# Editing a minibinder against a bacterial exonuclease domain

The starting design is a 63-residue minibinder with three helices, set against an exonuclease domain-containing protein from Alphaproteobacteria. Its third helix makes most of the contact, helped by the first helix and both ends of the chain. Every structure and binding effect here is computed, reflecting a prediction model's assessment of the interface rather than a measurement.

Target: MNQRMWAVDVEGNGGSPPEIVELAIVEMSGLALTGRHRHWRFRPKGGITPMVSRIHGIWERDVADAPEIEDVADDVLEWLEDAPIVGHNVRVELETIGRAIPDWTPVAAYDTLRVTRRLLPGEAKHGLEYLGTALGLADAARAATGGASHSAPYDAALSAILLDHLLSPLTEAERREVLDDADILRARQGSLL

Starting binder: MFPFDFDDFSDEELDELAEEILDARDEGGIDEAVRRIMRRLGFDEESAEQFVYNFLFYAKKHF

The predicted pose of the binder on its target:
């Protein structure tokens, strides 16, 4: 469990398919946060719809002077190289980052939503913010990045903290089994795309 | 044209939509999720596709 992992979260522009407006990456060593993290905001080519701006609080004017993600792709790749990503419903991150940065070759993608459904099958909801509150993890996530709820830094940190919370009581063999089941690249390798 | 705004749905409806969309995407990708939303909400394909993509970002907190 000393493997480096990248807990990730993105916010989108409301497009179809969506473009990334915000990306946060929080470093993990095994299940532990290292304290290193990175955050970007980007200007999407297609603008930002008012509906999603109301949800995440980022408006076109807020990113008018931000770089386009393609212009800083090498910097982003340095924060994603040679390690798995971790996130809640992480296919969103996998697809949006992969579309924006085609040179990225993800090692694995551990979906904390799949982890929670496997380990908390009796829970009424498996949403990240719901579980953060129900399991008492919100304060730690806020402290890790200084971010507010619904921000990418907060959500990335909370995903990491949630994974640590759920896997720490397990044996190493059980943790490996849960992570293998949670790896959405592994689960979909037999189908096209 | 069918307008949508997630504020037009109750929290219970959003939770039900989250389960259906995630299950559909995991079973048959975005195309399956779109087909189920077309059936459930009466959207045409273009509106359903936009709904599904936006919902996947919005519903991260509800999933």
């Amino acid at each position: 469990m000393n493997q480096r992992m990248w807990a990730v979260d993105v916010e989108g522009n409301g497009g179809s398919p969506p473009e990334i407006v915000e990306l946060a990456i929080v470093e993990m060593s095994g299940l532990a946060l290292t304290g290193r993290h990175r955050h970007w905001r980007f200007r999407p080519k297609g603008g930002i719809t008012p509906m999603v701006s109301r949800i995440h609080g980022i408006w076109e004017r807020d990113v008018a002077d931000a770089p386009e993600i393609e212009d800083v792709a090498d910097d982003v790749l340095e924060w994603l190289e040679d390690a798995p990503i971790v996130g809640h419903n992480v296919r969103v991150e996998l697809e949006t980052i992969g579309r924006a940065i085609p040179d990225w070759t993800p090692v694995a993608a551990y979906d904390t939503l799949r982890v929670t459904r496997r380990l908390l099958p009796g829970e009424a909801k498996h949403g990240l913010e719901y579980l953060g509150t129900a399991l008492g993890l919100a304060d730690a996530a806020r402290a890790a990045t200084g971010g507010a709820s619904h921000s990418a830094p907060y959500d990335a940190a909370l995903s990491a903290i949630l994974l640590d919370h759920l896997l720490s009581p397990l044996t190493e063999a059980e943790r490996r089994e849960v992570l293998d089941d949670a790896d959405i690249l592994r689960a979909r390798q037999g189908s096209l795309l | 044209m069918f307008p949508f705004d997630f504020d037009d749905f109750s929290d219970e409806e959003l939770d039900e939509l989250a389960e259906e969309i995630l299950d559909a995407r995991d079973e048959g990708g975005i195309d399956e999720a779109v087909r189920r939303i077309m059936r459930r909400l009466g959207f045409d394909e273009e509106s359903a596709e936009q709904f599904v993509y936006n919902f996947l970002f919005y519903a991260k907190k509800h999933f």

On helix 3, binder F57 nestles among target V10, E11, G12, P18, V92 and T96, while binder Y53 covers the target's S16–P18 loop. Binder K60 and K61 reach an acidic cluster of target D9, E11, E93 and D155. Near the N-terminus, binder F4 and F6 lean on target M51.

Each candidate is made from the template, meaning the best design so far. Edits always refer to the binder.

## L22I, R25Y and V52A

Binder L22 rests on target L113, and V52 has no lasting contact. Binder R25 hydrogen-bonds to target N89 but lies against the positive target R91.

Predicted affinity rises, and this candidate becomes the template. I22 and Y25 retain the packing, and binder D26 gains a salt bridge to target R91. Relief of arginine–arginine repulsion is a plausible cause, though no edit is tested alone.

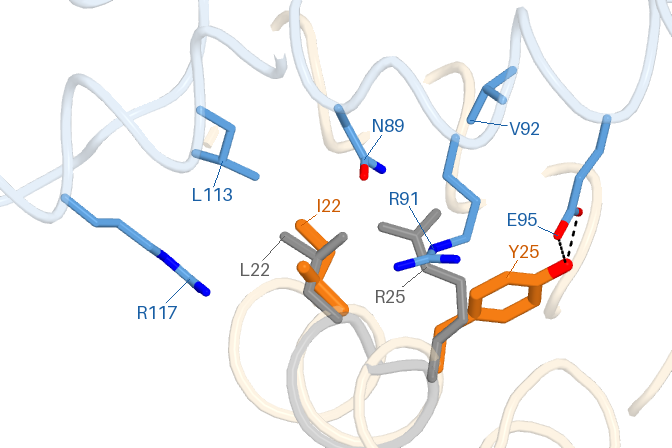
R25Y and L22I near target N89, R91 and L113, with old side chains gray, new ones orange and target residues blue. Only one of the repeated predictions is pictured each time, with dashes for its possible hydrogen bonds; the text counts only contacts that most of the models share.

## E49V, A59K, K61Y and F63S

Binder K61 forms salt bridges with target D9, E11 and D155. E49 hydrogen-bonds to target S16, F63 makes backbone bonds with target H126 and G127, and binder A59 has no regular partner.

The candidate ranks worse. Y61 hydrogen-bonds to target V10 and E11, but V49 and S63 only graze the surface, and K59 finds no partner. Losing a positive charge within the acidic cluster probably contributes.

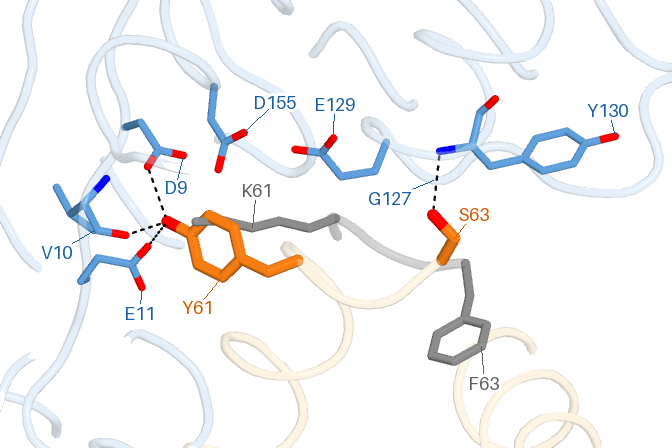
K61Y and F63S with target D9, E11, G127 and D155.

## D26V and F57H

Binder D26 pairs with target R91, while F57 fills the pocket around target V10, P18 and V92.

Predicted affinity falls steeply. The binder cannot be placed reliably, so its new contacts are unknown. A more polar ring may suit that pocket poorly, and valine cannot form a salt bridge.

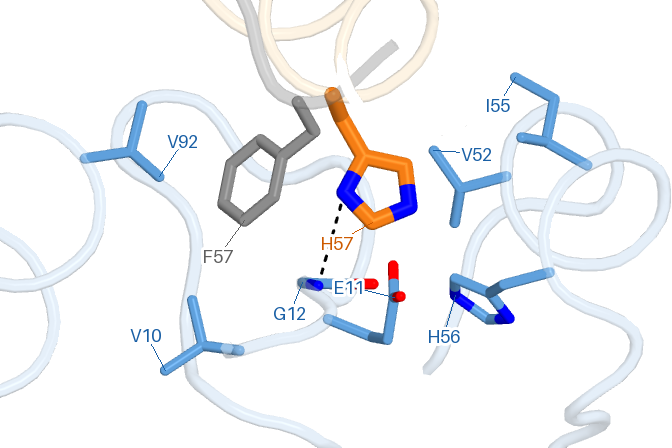
F57H among target V10, E11, G12 and V92.

## F6D, Y25F, E49Y and F57M

In the template, F6 touches target M51 and I55, Y25 lies on target R91, E49 bonds to target S16, and F57 occupies its pocket.

This combination underperforms badly in silico. F25 packs broadly, but Y49 only brushes target S16 and M57 loses target E11 and G12. D6 disengages, and binder F4 and D5 lose their holds on target M51 and R54. Both the emptier pocket and the loosened N-terminus could be responsible.

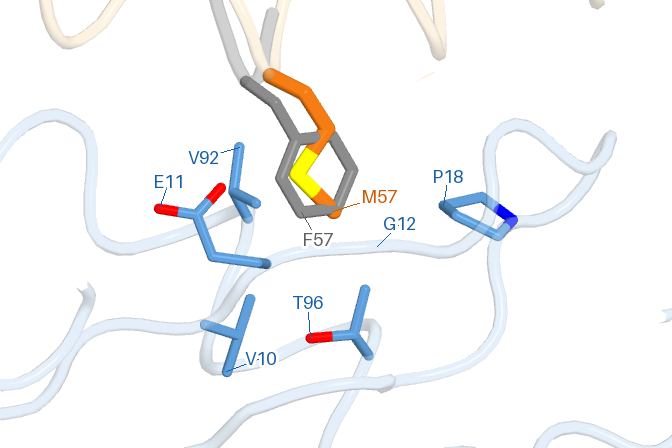
F57M beside target V10, G12, P18 and V92.

## F6Y, D26G, Y53L and K61S

Binder F6 and Y53 cover the target's M51 patch and S16–P18 loop, respectively. D26 pairs with target R91, and K61 with the acidic cluster.

The candidate ranks far worse, and no dependable binding arrangement emerges. Removing charge pairs while altering aromatic packing may take away too much support at once.

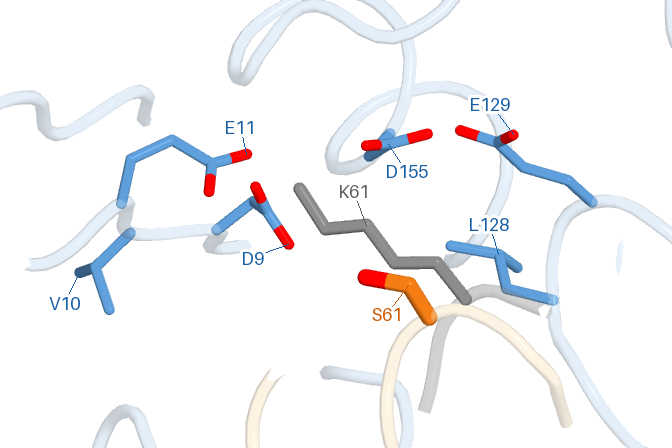
K61S near target D9, E11 and D155, with the variant laid onto the earlier design's pose.

## I21V and E49R

Binder I21 makes no sustained contact, and E49 hydrogen-bonds to target S16.

These edits are expected to enhance affinity, and both enter the template. V21 stays off the interface and R49 only skims target S16. Elsewhere, binder Y25 gains packing on target V92 and a bond to the backbone of target R91, while binder D26 loses its bridge to that arginine. The edited residues' own contacts do not explain the gain.

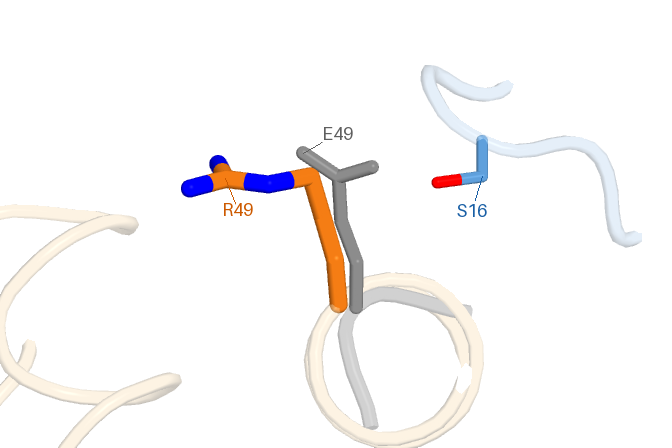
E49R next to target S16.

## Y53V, N54L, F57V and K60H

Along helix 3, Y53 covers target S16–P18, N54 bonds to the backbone of target G14, F57 fills the pocket, and K60 bridges target D9 and E93.

Predicted affinity falls. The binder shifts, with V53 moving to target G14 and both L54 and V57 meeting target I55. H60 makes hydrogen bonds but no salt bridges. The new side chains seem unable to keep the helix seated as before.

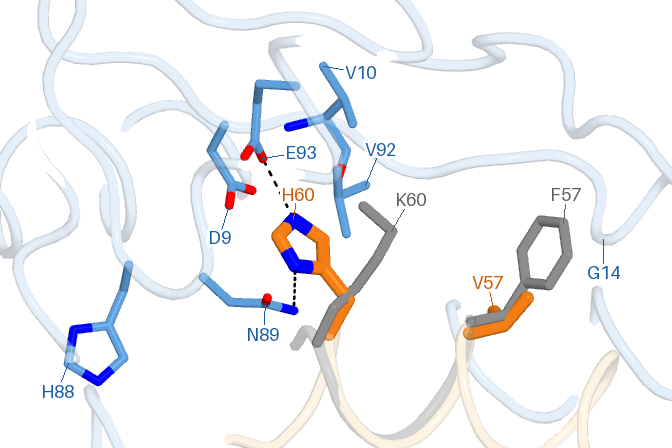
K60H and F57V near target V10, N89 and E93, with the old binder laid onto the new pose.

## I22T, Y25F and K61A

Binder I22 now lightly contacts target N89, L113 and R117. Y25 packs around target R91 and hydrogen-bonds to target E95, while K61 engages the acidic cluster.

The candidate underperforms in silico. T22 gains a hydrogen bond to target R117, but F25 lacks the one to target E95, and A61 has lost the lysine's salt bridges. The missing charge and hydroxyl are both reasonable suspects.

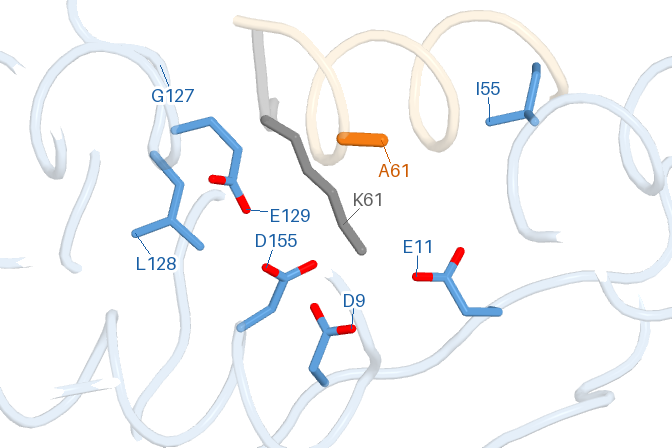
K61A facing target D9, E11, E129 and D155.

## E19W, Q50N, F57W and K61R

Binder E19 grazes target R117, and Q50 rests on target S16. F57 and K61 hold the pocket and acidic cluster.

A large fall in predicted affinity follows. W19 packs against target R117 and H126, N50 loosens, and W57 stays in the pocket. R61 keeps target E11 and D155 but misses target D9. Bulkier residues may disturb the fit even when ring character and charge survive, though the contacts hardly explain so large a drop.

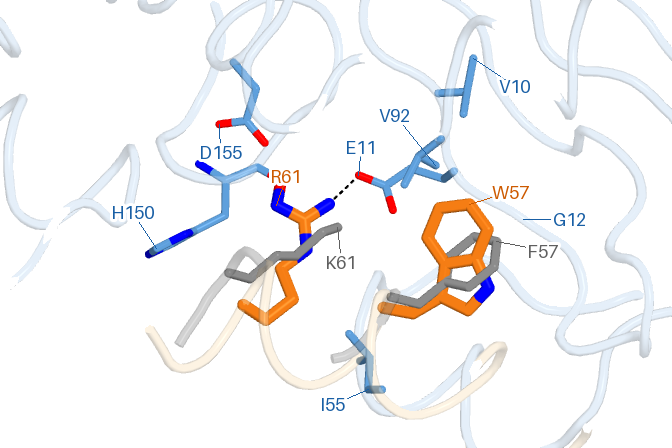
K61R and F57W near target V10, E11, H150 and D155, with the old binder laid onto the new pose.

## Y25W, N54Q and A59G

Binder Y25 hydrogen-bonds to target R91, V92 and E95. N54 bonds to target G14, and A59 just reaches target G127.

This set is expected to reduce affinity sharply. W25 keeps some packing but none of those hydrogen bonds, Q54 bonds to target G15 instead, and G59 loses touch. The lost bonds may matter, as may glycine's tendency to destabilize helices.

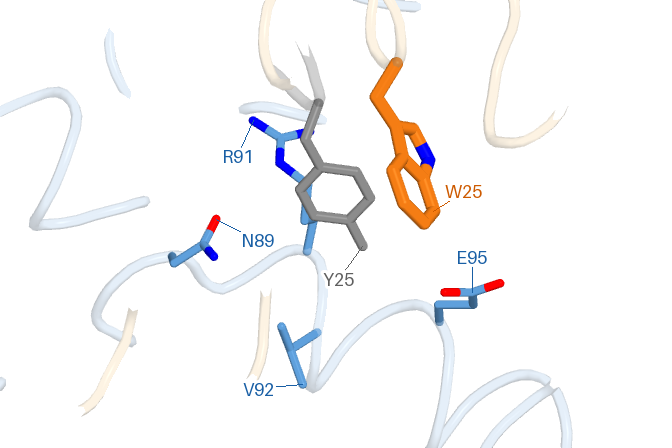
Y25W against target N89, R91, V92 and E95.

## M1E, D15S, D26E and V34T

Binder M1 and V34 are off the interface, and D15 brushes target K125. D26 now bridges target R114 and R188 but sits near the negative target D111.

The candidate outperforms the template in silico and replaces it. E26 pairs with target R114 and R117, clear of the like charge, while contacts at the other edited positions are unchanged. Glutamate's extra reach may help, but its effect is not isolated.

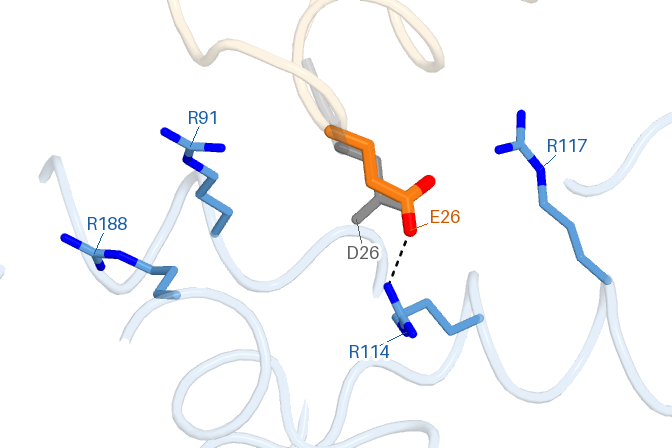
D26E among target R91, R114, R117 and R188.

## R36I, R39K and Q50A

Binder R36 and R39, on helix 2, have no stable target partners. Q50 bonds to the backbone of target G14 and touches target S16.

Predicted affinity is about level, so the template stays. I36 and K39 remain uninvolved, and A50 loses the bond. That bond may be dispensable, or offset by new packing such as binder I22 on target L113.

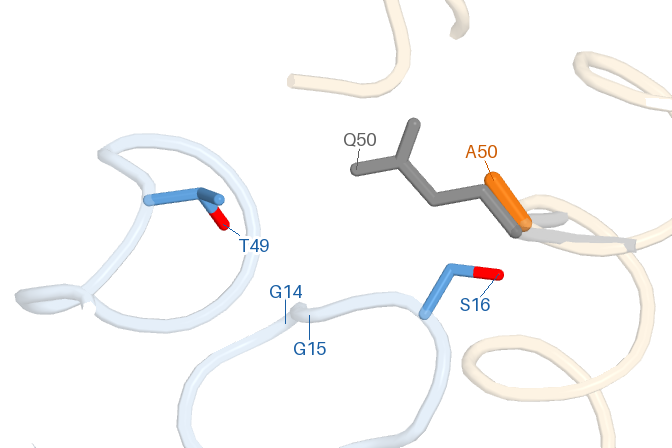
Q50A beside target G14, G15 and S16.

## F2P, E27R and R39K

None of these residues, in the N-terminal loop, helix 1 and helix 2, consistently touches the target.

The candidate ranks about the same and is not kept. Only P2 gains a contact, with target T49, which apparently adds little.

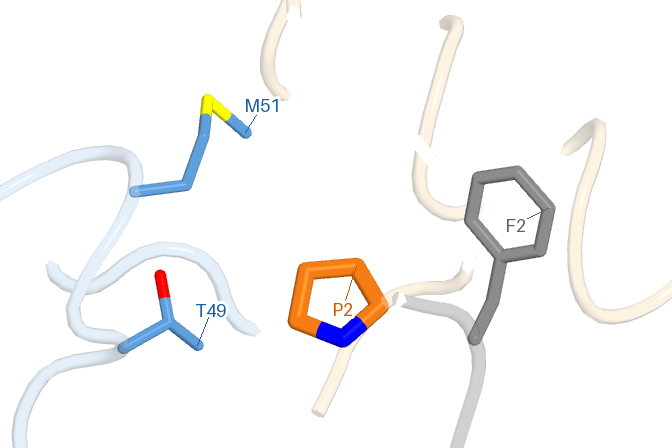
F2P near target T49 and M51.

## R36I and Q50A

This pair returns without R39K. Binder R36 is off the interface, while Q50 meets target G14 and S16.

The ranking hardly moves, and the template stands. A50 again gives up its hydrogen bond as packing appears elsewhere. The matching results suggest that R39K makes little difference.

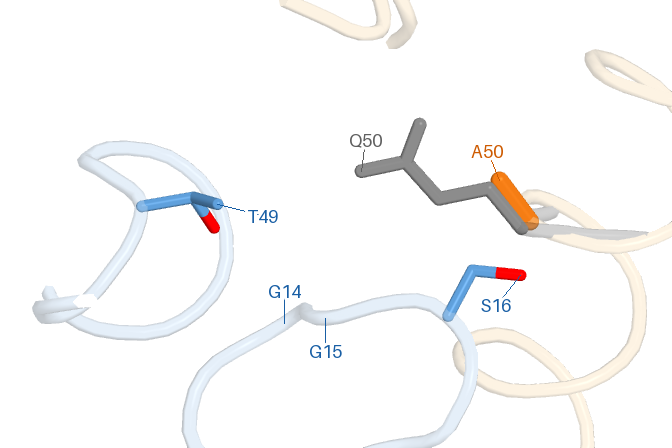
Q50A with target G14, S16 and T49.

## D5E, I22S, Y53M and N54E

Binder D5 pairs with target R54, and I22 sits loosely by target L113. Y53 covers target S16–P18, and N54 bonds to the backbone of target G14 and G15.

The candidate ranks much worse. E5 loses the salt bridge, S22 remains marginal, M53 scarcely reaches the loop, and E54 trades the backbone bonds for contact with target M51. Losing hold of the loop likely contributes, since aromatic rings stack well on prolines and glutamate lacks asparagine's side-chain hydrogen-bond donor.

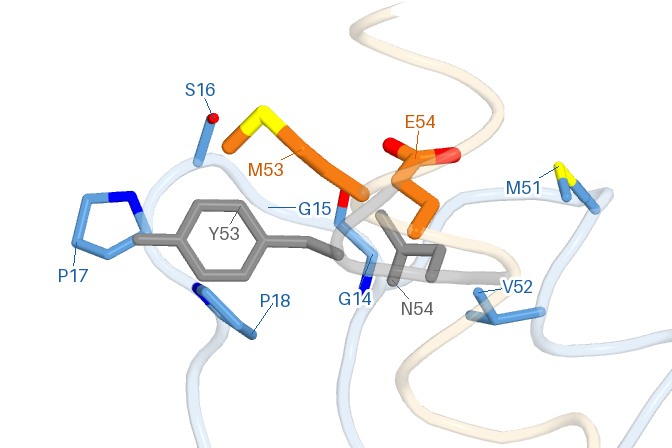
N54E and Y53M along target G14–P18 and M51.

## E27R and R36I

Neither binder E27, on helix 1, nor R36, on helix 2, has a persistent target contact.

Predicted affinity is essentially unchanged, and the edits are left behind. Neither new side chain engages the target. Binder E26 loses its bridge to target R117, suggesting that this particular pairing is not essential.

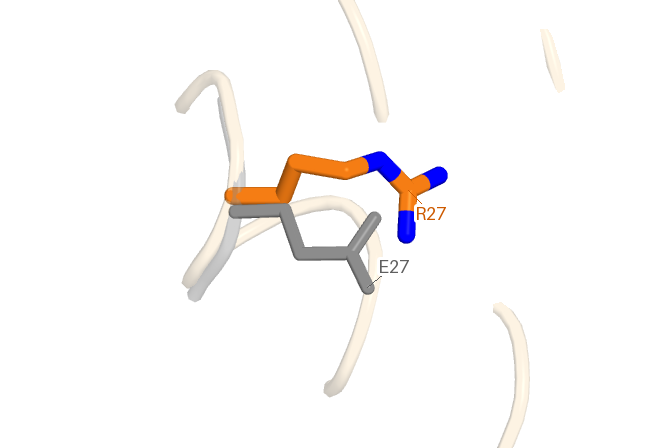
E27R, with no target residue close enough to be drawn.

## The best design

The best design carries I21V, L22I, R25Y, E49R and V52A, together with M1E, D15S, D26E and V34T. It ranks far better than the start, and its interface is predicted with confidence.

Sequence: EFPFDFDDFSDEELSELAEEVIDAYEEGGIDEATRRIMRRLGFDEESARQFAYNFLFYAKKHF

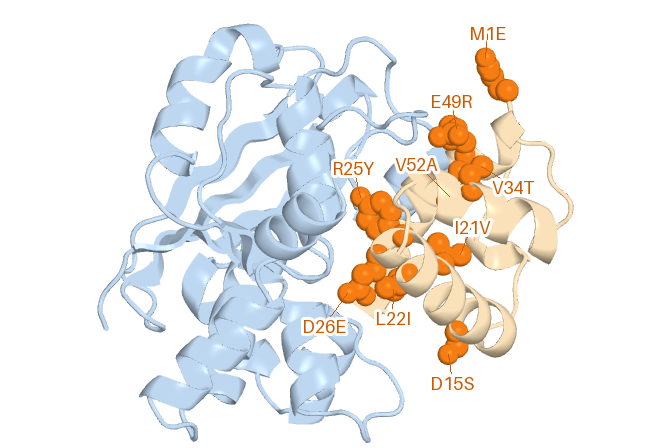
The whole final complex, with the target pale blue, the binder pale orange and side chains that differ from the start as orange spheres.

## What this target wants

The predictions favor keeping the core of binder helix 3: phenylalanine at 57 for the pocket around target V10 and V92, tyrosine at 53 over the proline loop, asparagine at 54 for backbone bonds, and lysines at 60 and 61 for the acidic cluster. Because edits come in groups, these individual preferences are inferences.

On helix 1, they favor tyrosine at 25, offering both a ring and a hydroxyl near target R91 and E95, and glutamate at 26 facing the target's arginines. Binder F4 and F6 supply hydrophobic cover for target M51, while binder positions 2, 27, 36, 39 and 50 tolerate the substitutions tried.

The predictions argue against placing like charges together, removing the binder's charge at 60 or 61, and stripping its contacts with target G14–P18. Even conservative-looking enlargements, such as F57W, Y25W and K61R, appear only in candidates with much lower predicted affinity.